Engineer: The starting design is a nanobody against cofilin, an actin-binding protein, from the Fusarium fujikuroi species complex.

Target: MSVCEDVSPDCPTVLAQLRDDKKFKYIIYKVVNGMLVTETTAVDGVWDDLKERLLSEHPRFPAFAIYDFGEDYQHKLALISWCPDTAPPRIKMAQKSNQTFLKRMLDSPSIDILASDEADLDEGPILEHLDKL

Starting nanobody: QVQLQESGGGLVQAGGSLRLSCAASGRTYIILRMGWFRQAPGTEREFVAAINRYLDSTYYADSVKGRFTISIDKAKNTVYLQMNSLKPEDTAVYYCAAALSMRPDAPYDYWGQGTQVTVSS

Folding the sequences together gives this model.
């Protein structure tokens, strides 16, 4: 199932740990059989580490990521909605519905990134945008 | 690690109104659905109403549709039950419940202590 019908209890738990406790640098979520589940948590790393995971582990299927830009950016959070261009149209539509749910669960990220290829994950333009916030 | 505290119960005449409140505390971010149940003496606990925290869906028992309204204040982690046109049959202990699943048929994981509602004829 592509559309999120429920959430594993660990998803809001790890989000609170990232947001409130600054425990994680980033989280990757995926939808499996209608359930949002946590795929990865990372206690440290940089943007390119997240980018490499999305490209290598999700070349044909969507994922969501939450990334904390750290103290230099007042811990602004990004929601990254990754849906590669090769995904079928039904999967792309489900991803948009799931993004709406994720934005509500996150209580509106500082930046919302819709990414379908490697260029959409280039850090430079994203940091330029964050500097204007 | 979630605590639920009901308030707003009391004695009211038939045709009257009451508003129940349920404040959630502790690890409230894990709560995905909240609801109200009630139990009269000698009966089984019955479903009254439920609301999803992050979706626009509400559910009501047939016996209360049109009379009761459930709502949520996400910022205060508080769910409300507005009870209008009350009947003596609505007399019960009302329990707040919280679930870690968005599915309407999933069980509730946390329960409050209950608040008494008494509707006199």
């Amino acid at each position: 199932m592509s559309v999120c019908e429920d959430v594993s209890p660990d998803c809001p738990t790890v989000l609170a740990q990232l947001r409130d406790d600054k425990k994680f640098k980033y989280i990757i979520y995926k939808v499996v059989n209608g359930m949002l589940v946590t795929e990865t948590t990372a206690v440290d790393g940089v943007w390119d580490d997240l980018k490499e995971r999305l490209l290598s582990e999700h070349p044909r299927f969507p994922a969501f990521a939450i990334y904390d830009f750290g103290e230099d950016y007042q811990h602004k959070l990004a929601l990254i909605s990754w849906c590669p261009d090769t995904a079928p149209p039904r999967i792309k539509m489900a991803q948009k519905s799931n993004q709406t749910f994720l934005k509500r669960m996150l209580d509106s990220p500082s930046i919302d990134i819709l990414a379908s290829d490697e260029a959409d994950l280039d850090e430079g333009p994203i940091l330029e945008h964050l500097d204007k916030l | 690690q979630v605590q639920l505290q009901e308030s707003g119960g009391g004695l009211v005449q038939a045709g009257g109104s009451l508003r129940l409140s349920c404040a959630a505390s502790g690890r409230t971010y894990i709560i995905l659905r909240m609801g109200w149940f009630r139990q009269a003496p000698g009966t089984e606990r019955e479903f009254v109403a439920a609301i999803n925290r992050y979706l626009d869906s509400t559910y009501y028992a047939d016996s209360v549709k049109g009379r009761f309204t459930i709502s949520i204040d996400k910022a205060k982690n508080t769910v409300y039950l507005q009870m209008n046109s009350l009947k003596p049959e609505d007399t019960a202990v009302y329990y707040c419940a919280a679930a870690l699943s968005m599915r309407p048929d999933a069980p509730y994981d946390y329960w409050g202590q209950g608040t008494q509602v008494t509707v006199s004829s």

Numbering is sequential along each chain, with no antibody scheme. How does it sit?

Analyst: Every structure and binding outcome here comes from computation, and none is measured. In CDR1, Y29 lies against the target's helical P12, T13 and A16, while L32 meets target V7. In CDR2, Y54 rests on F101, R104 and M105 of another target helix and makes a backbone hydrogen bond to R104, with which the binder's D56 forms a salt bridge. In CDR3, S101 and M102 hydrogen-bond to the target's loop residue D6, and M102 also leans on D6 and target F101.

Engineer: What does the mutant Y54Q do?

Analyst: It is predicted to diminish binding sharply. The tyrosine covers target F101, R104 and M105, whereas with glutamine the model finds no reliable placement for the nanobody. A flexible amide probably cannot replace a broad ring on that largely nonpolar patch.

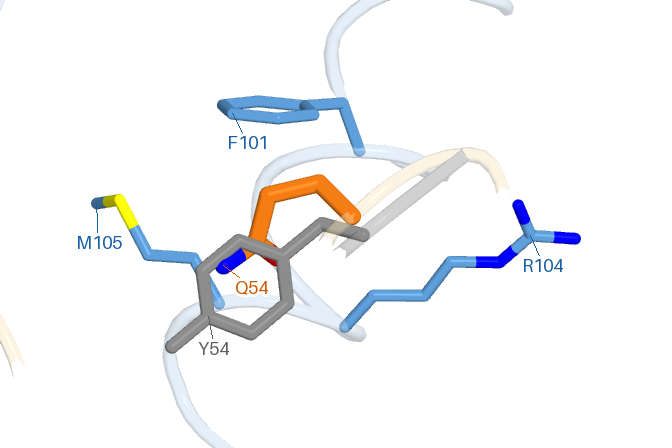
Y54Q laid onto the earlier pose by target F101, R104 and M105, with the old side chain gray, the new one orange and target residues blue. Only one of the repeated predictions is pictured each time, with dashes for its possible hydrogen bonds; the text follows the consensus of the predictions, so the two can differ.

Engineer: And N52V, also in CDR2?

Analyst: That is predicted to boost binding. Neither residue holds a consistent contact with the target, but the binder's L55 now settles against target F101, so valine may act indirectly by shaping the loop. This mutant becomes the template, the best design so far, on which further changes are made.

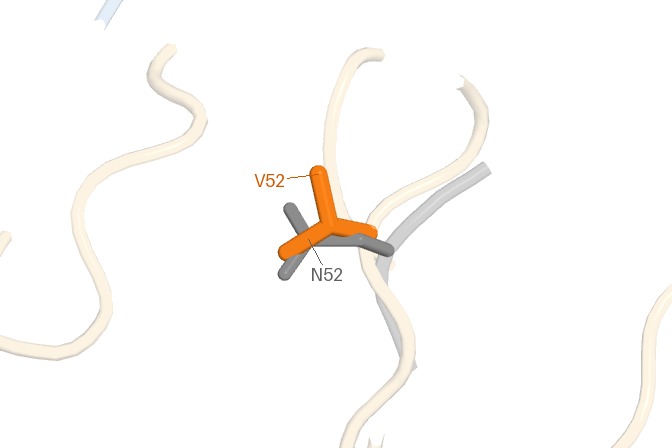
N52V, with no target residue near enough to draw.

Engineer: What about S101Y in CDR3?

Analyst: It is a better predicted binder. Serine's hydrogen bond to target D6 gives way to a ring lying against D6 and P9, and the binder's R103 gains a backbone hydrogen bond to D6. Aromatic rings fit well against proline, which may explain the gain. Y101 joins the template.

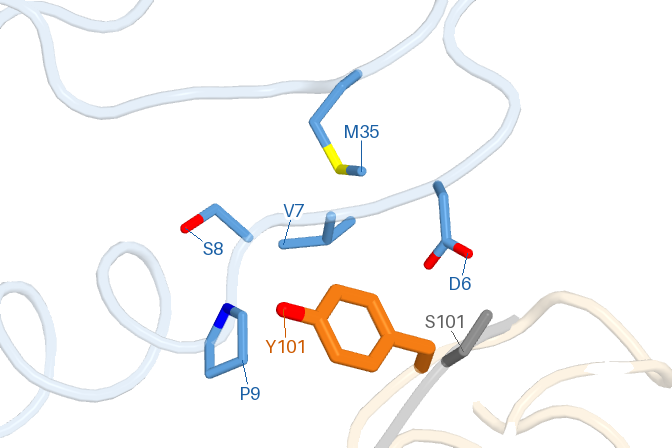
S101Y beside target D6, V7, S8, P9 and M35.

Engineer: How does L55F/Y101S fare?

Analyst: It is less likely to bind, by the model. F55 meets target F101 as leucine does. Serine recovers its hydrogen bond to target D6 but gives up P9, and the binder's R103 loses its backbone bond and salt bridge to D6. New contacts from Y29 to target P12 and M102 to target V7 do not compensate. Undoing S101Y plausibly accounts for the decline, though L55F may contribute.

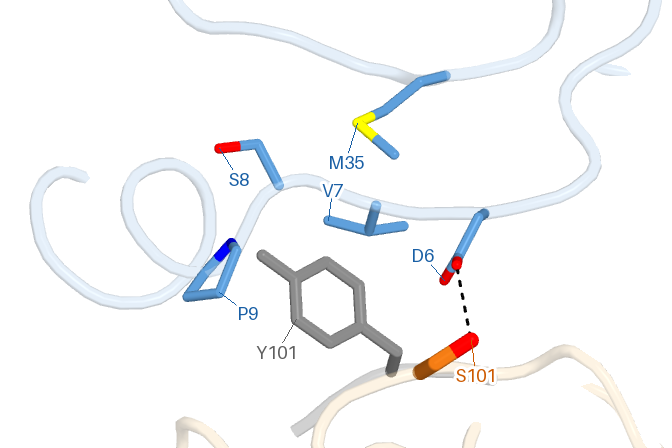
Y101S beside target D6, V7, S8, P9 and M35.

Engineer: What happens with Y54L/L100W?

Analyst: The pair is predicted to weaken binding greatly, leaving no dependable pose. In the template, Y54 covers the patch around target F101 and L100 touches target P9. Leucine may be too small for the first site or tryptophan too bulky for the second; this mutant cannot separate the two.

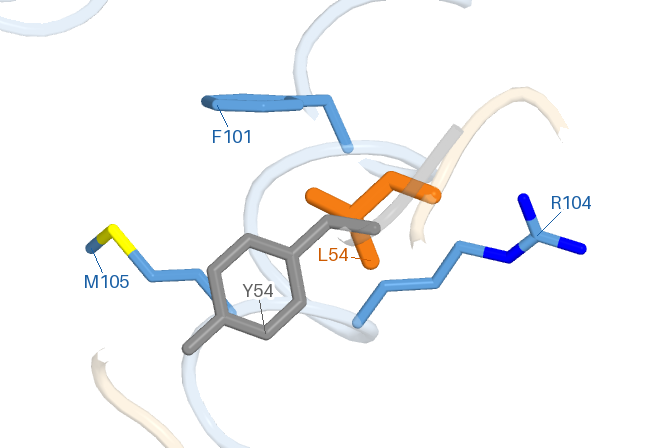
Y54L beside target F101, R104 and M105.

Engineer: And Y29H/L32Y/Y54D?

Analyst: That is a far poorer predicted binder, and its position on the target is uncertain. It alters Y29 on target T13 and A16, L32 on target V7, and Y54 on the helix bearing F101. With both CDR1 and CDR2 disturbed, no single change can take the blame.

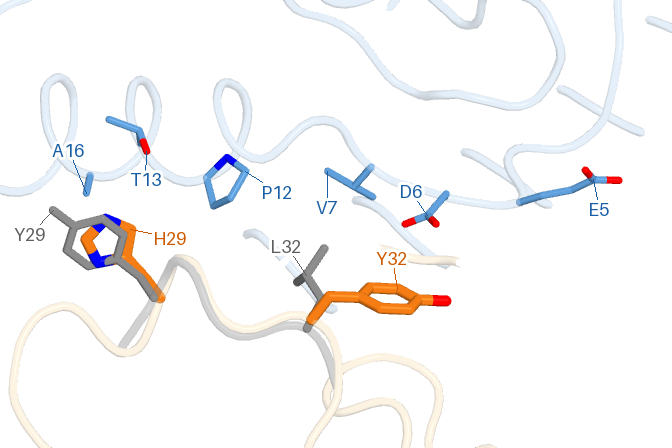
Y29H and L32Y laid onto the earlier pose near target D6, V7, P12, T13 and A16.

Engineer: What does Y54D do alone?

Analyst: It is predicted to be strongly deleterious, again without a trustworthy pose, so it would suffice to explain the previous result. Aspartate might seem a good partner for target R104, but it removes the ring and brings charge toward nonpolar F101 and M105. Covering that surface appears to matter more than matching the arginine.

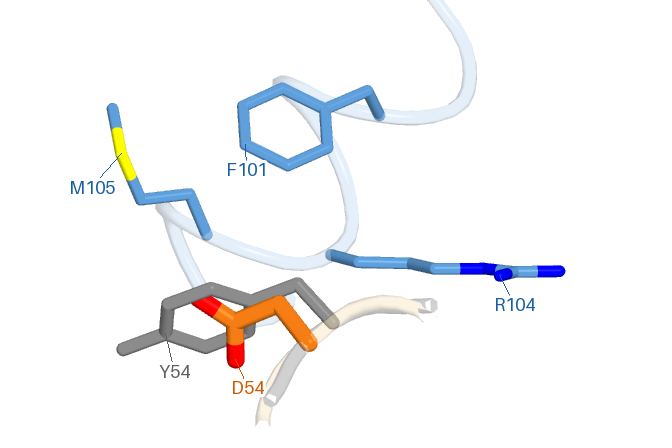
Y54D laid onto the earlier pose by target F101, R104 and M105.

Engineer: How about Y29G/L32Y/Y101T?

Analyst: This mutant is much less likely to bind, by the model, which cannot settle on a pose. It strips one ring from target T13 and A16 and another from target D6 and P9, while enlarging the residue beside target V7. Lost surface and crowding are both possible causes.

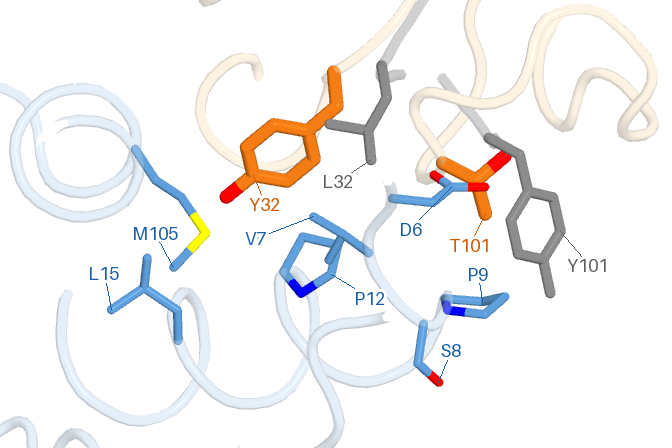
Y101T and L32Y near target D6, V7, P9, P12 and M105.

Engineer: And Y29I/Y54Q?

Analyst: Together they are predicted to diminish binding severely. The template's tyrosines each rest on a target helix, and without them no clear docking emerges. Since Y54Q alone does similar damage in the starting design, we learn little about isoleucine at 29.

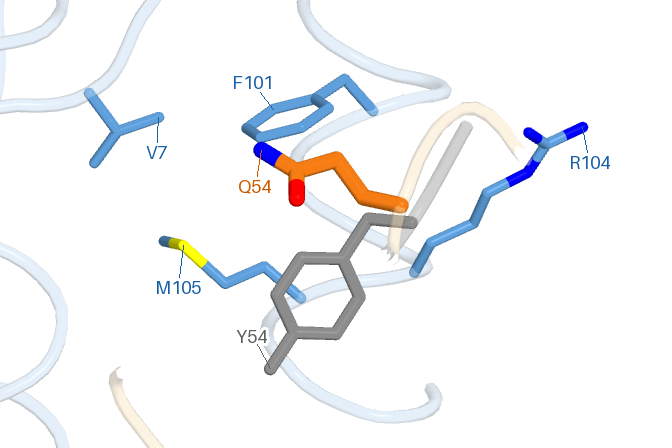
Y54Q laid onto the earlier pose by target V7, F101, R104 and M105.

Engineer: What comes of Y29W/Y101K/R103H?

Analyst: A much poorer predicted binder, with no credible placement. Tryptophan enlarges the ring at target T13 and A16, lysine replaces the ring at target D6 and P9, and histidine replaces the arginine that pairs with D6. Lysine could in principle pair with that aspartate, but it does not rescue this combination.

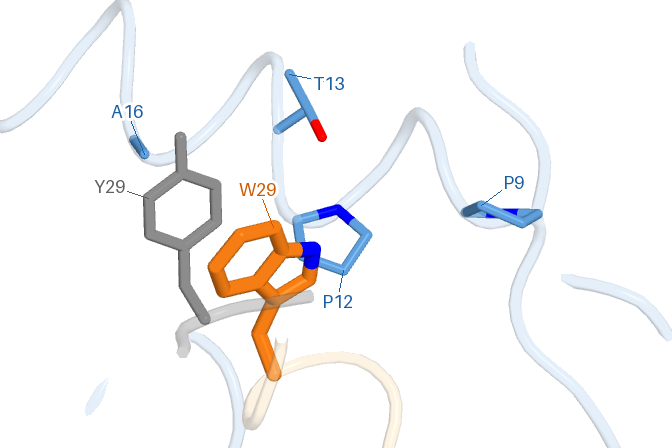
Y29W beside target P9, P12, T13 and A16.

Engineer: What about Y101N on its own?

Analyst: It is predicted to weaken binding drastically. The ring against target D6 and P9 is gone, and the pose becomes unreliable. Ring loss is probably only part of the reason, because serine here still supports a pose. Serine can hydrogen-bond to D6, and asparagine may reproduce neither arrangement.

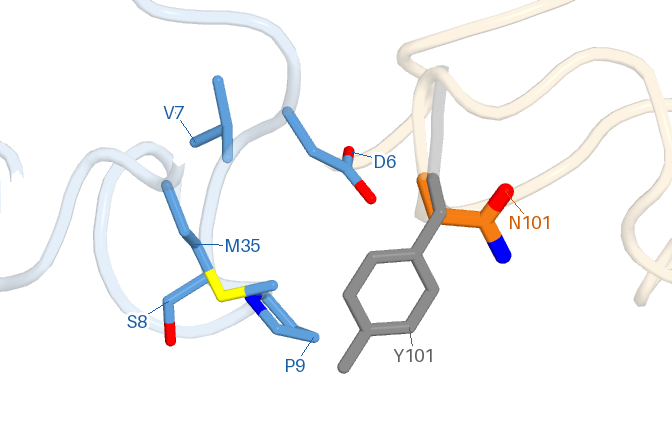
Y101N beside target D6, V7, S8, P9 and M35.

Engineer: And Y29W/I30T/Y101F?

Analyst: That set is predicted to be highly deleterious, with no well-defined complex. In the template, Y29 meets target T13 and A16, I30 only grazes target P12 and T13, and Y101 lies on target D6 and P9. Phenylalanine keeps the ring, but the accompanying CDR1 changes prevent us from concluding that the hydroxyl is needed.

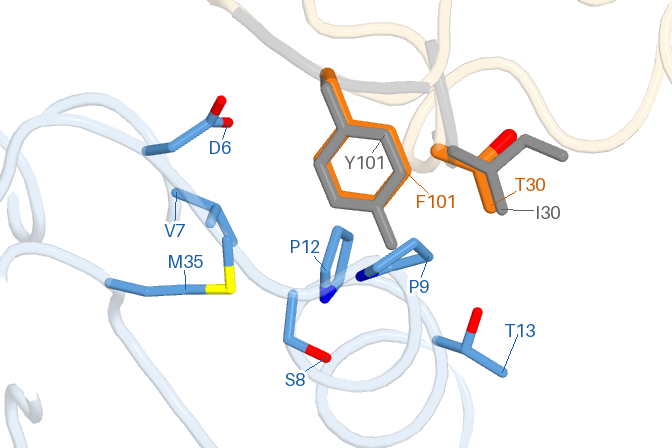
Y101F and I30T near target D6, P9, P12, T13 and M35.

Engineer: How does Y29H/L55V/M102N do?

Analyst: By the model it is far less likely to bind, and no pose is convincing. Besides altering the ring at target T13 and A16, it shortens both L55 and M102, which touch target F101. Methionine's backbone bond to target D6 could in principle survive substitution, so lost nonpolar contact is a plausible cause, though none is isolated.

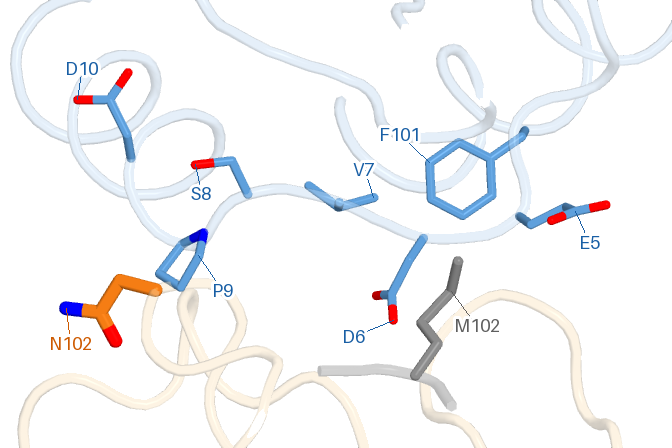
M102N laid onto the earlier pose near target D6, V7, P9 and F101.

Engineer: What about I30V/R103N?

Analyst: It is predicted to strengthen binding. Valine skims target P12 and T13 just as isoleucine does. Asparagine keeps the backbone hydrogen bond to target D6 while losing arginine's salt bridge, so that charge pair appears dispensable. The contacts do not explain the gain, and both changes enter the template without separate credit.

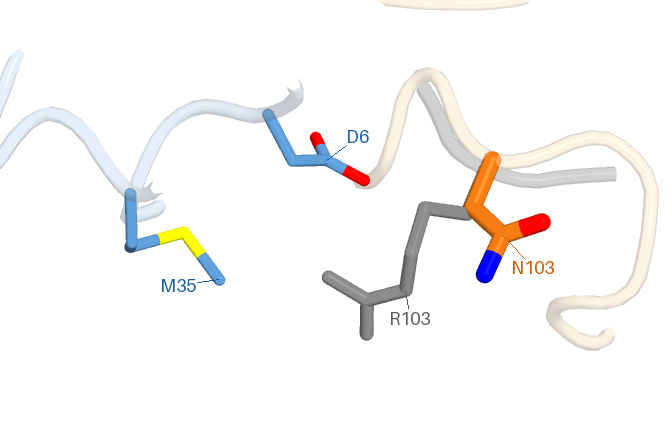
R103N beside target D6 and M35.

Engineer: And R27Y in CDR1?

Analyst: That is predicted to diminish binding substantially. Arginine only brushes target T13, and tyrosine makes no lasting contact. So light a contact hardly explains so large a drop; an effect on loop shape or charge is possible.

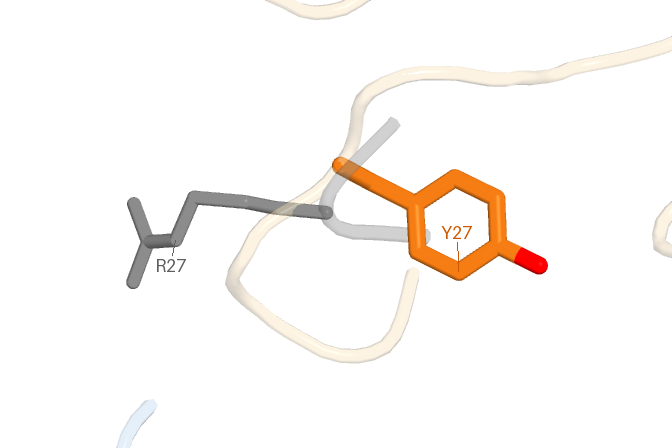
R27Y with the old binder laid onto the new pose and no target residue near enough to draw.

Engineer: What does L32A/V52L/S57R do?

Analyst: The combination is predicted to be beneficial. Alanine gives up leucine's contact with target V7, and positions 52 and 57 have no stable target contact before or after. Yet the binder's Y54 now contacts V7, its R27 hydrogen-bonds to target T13, and the backbone bond to target R104 passes from Y54 to L55. The loops may be reseating slightly, though no one change can be credited. All three go into the template.

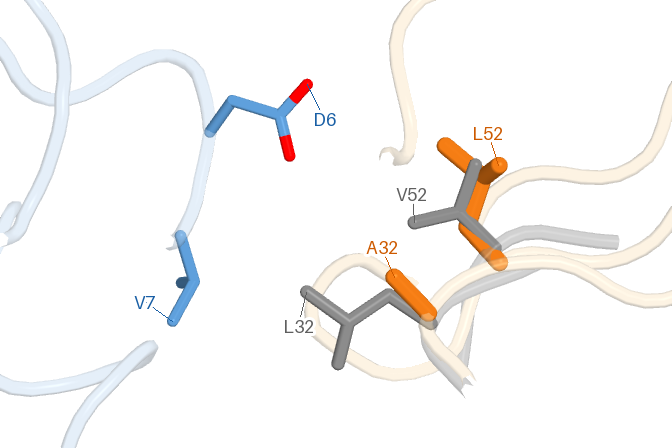
L32A and V52L near target D6 and V7.

Engineer: How about Y29G by itself?

Analyst: It is predicted to weaken binding greatly. Tyrosine spans target P12, T13 and A16, while glycine retains only a faint touch on P12. This isolates position 29 and suggests that its side chain is an important support on that helix, though glycine may also loosen the loop.

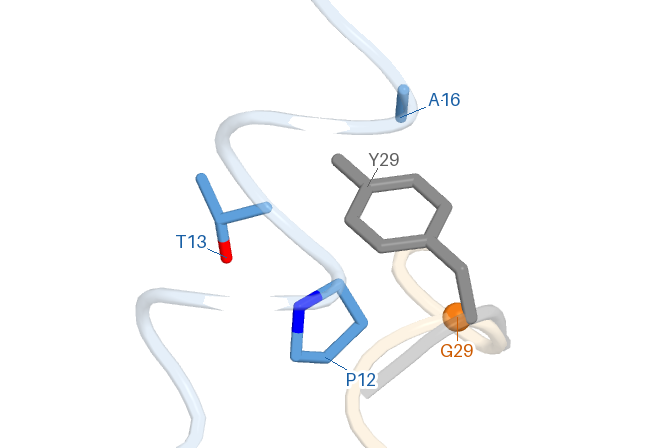
Y29G beside target P12, T13 and A16.

Engineer: And D56G/Y101T/M102V?

Analyst: It is a far poorer predicted binder, with its placement unresolved. D56 has only marginal contact with target R104 in this template, but Y101 covers target D6, P9 and M35, and M102 links target D6 and F101. Shrinking those CDR3 residues is the likelier cause, although the changes are not separated.

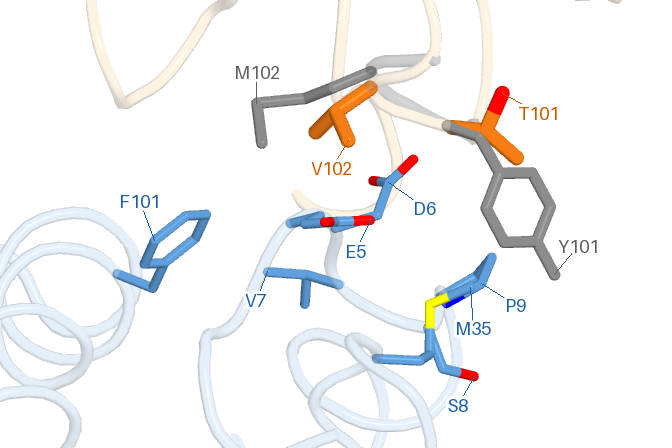
Y101T and M102V laid onto the earlier pose near target D6, P9, M35 and F101.

Engineer: Which design comes out best overall?

Analyst: The template carrying I30V/L32A/N52L/S57R/S101Y/R103N relative to the start. It is a far better predicted binder, with a confidently modelled interface.

Final nanobody: QVQLQESGGGLVQAGGSLRLSCAASGRTYVIARMGWFRQAPGTEREFVAAILRYLDRTYYADSVKGRFTISIDKAKNTVYLQMNSLKPEDTAVYYCAAALYMNPDAPYDYWGQGTQVTVSS

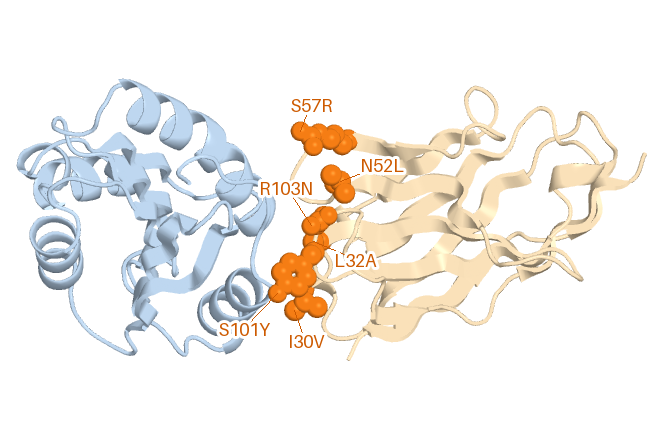
The whole final complex, with the target pale blue, the binder pale orange and side chains that differ from the start as orange spheres.

Engineer: So what does this target want from a binder?

Analyst: The predictions favor three tyrosines: Y29 on target P12, T13 and A16; Y54 on target V7, F101, R104 and M105; and Y101 on target D6, P9 and M35. Nonpolar side chains accompany them, with L55 and M102 against target F101 and L100 against target P9, though these are only varied in combinations. Backbone hydrogen bonds run from M102 and N103 to target D6 and from L55 to target R104, so loop geometry probably matters more than salt bridges.

They also favor keeping R27, which bonds to target T13, and a nonpolar residue at 52, away from direct contact. Alanine suffices at 32 alongside L52 and R57. The clearest changes to avoid, each predicted to be very damaging alone, are glutamine or aspartate at 54, asparagine at 101, glycine at 29 and tyrosine at 27.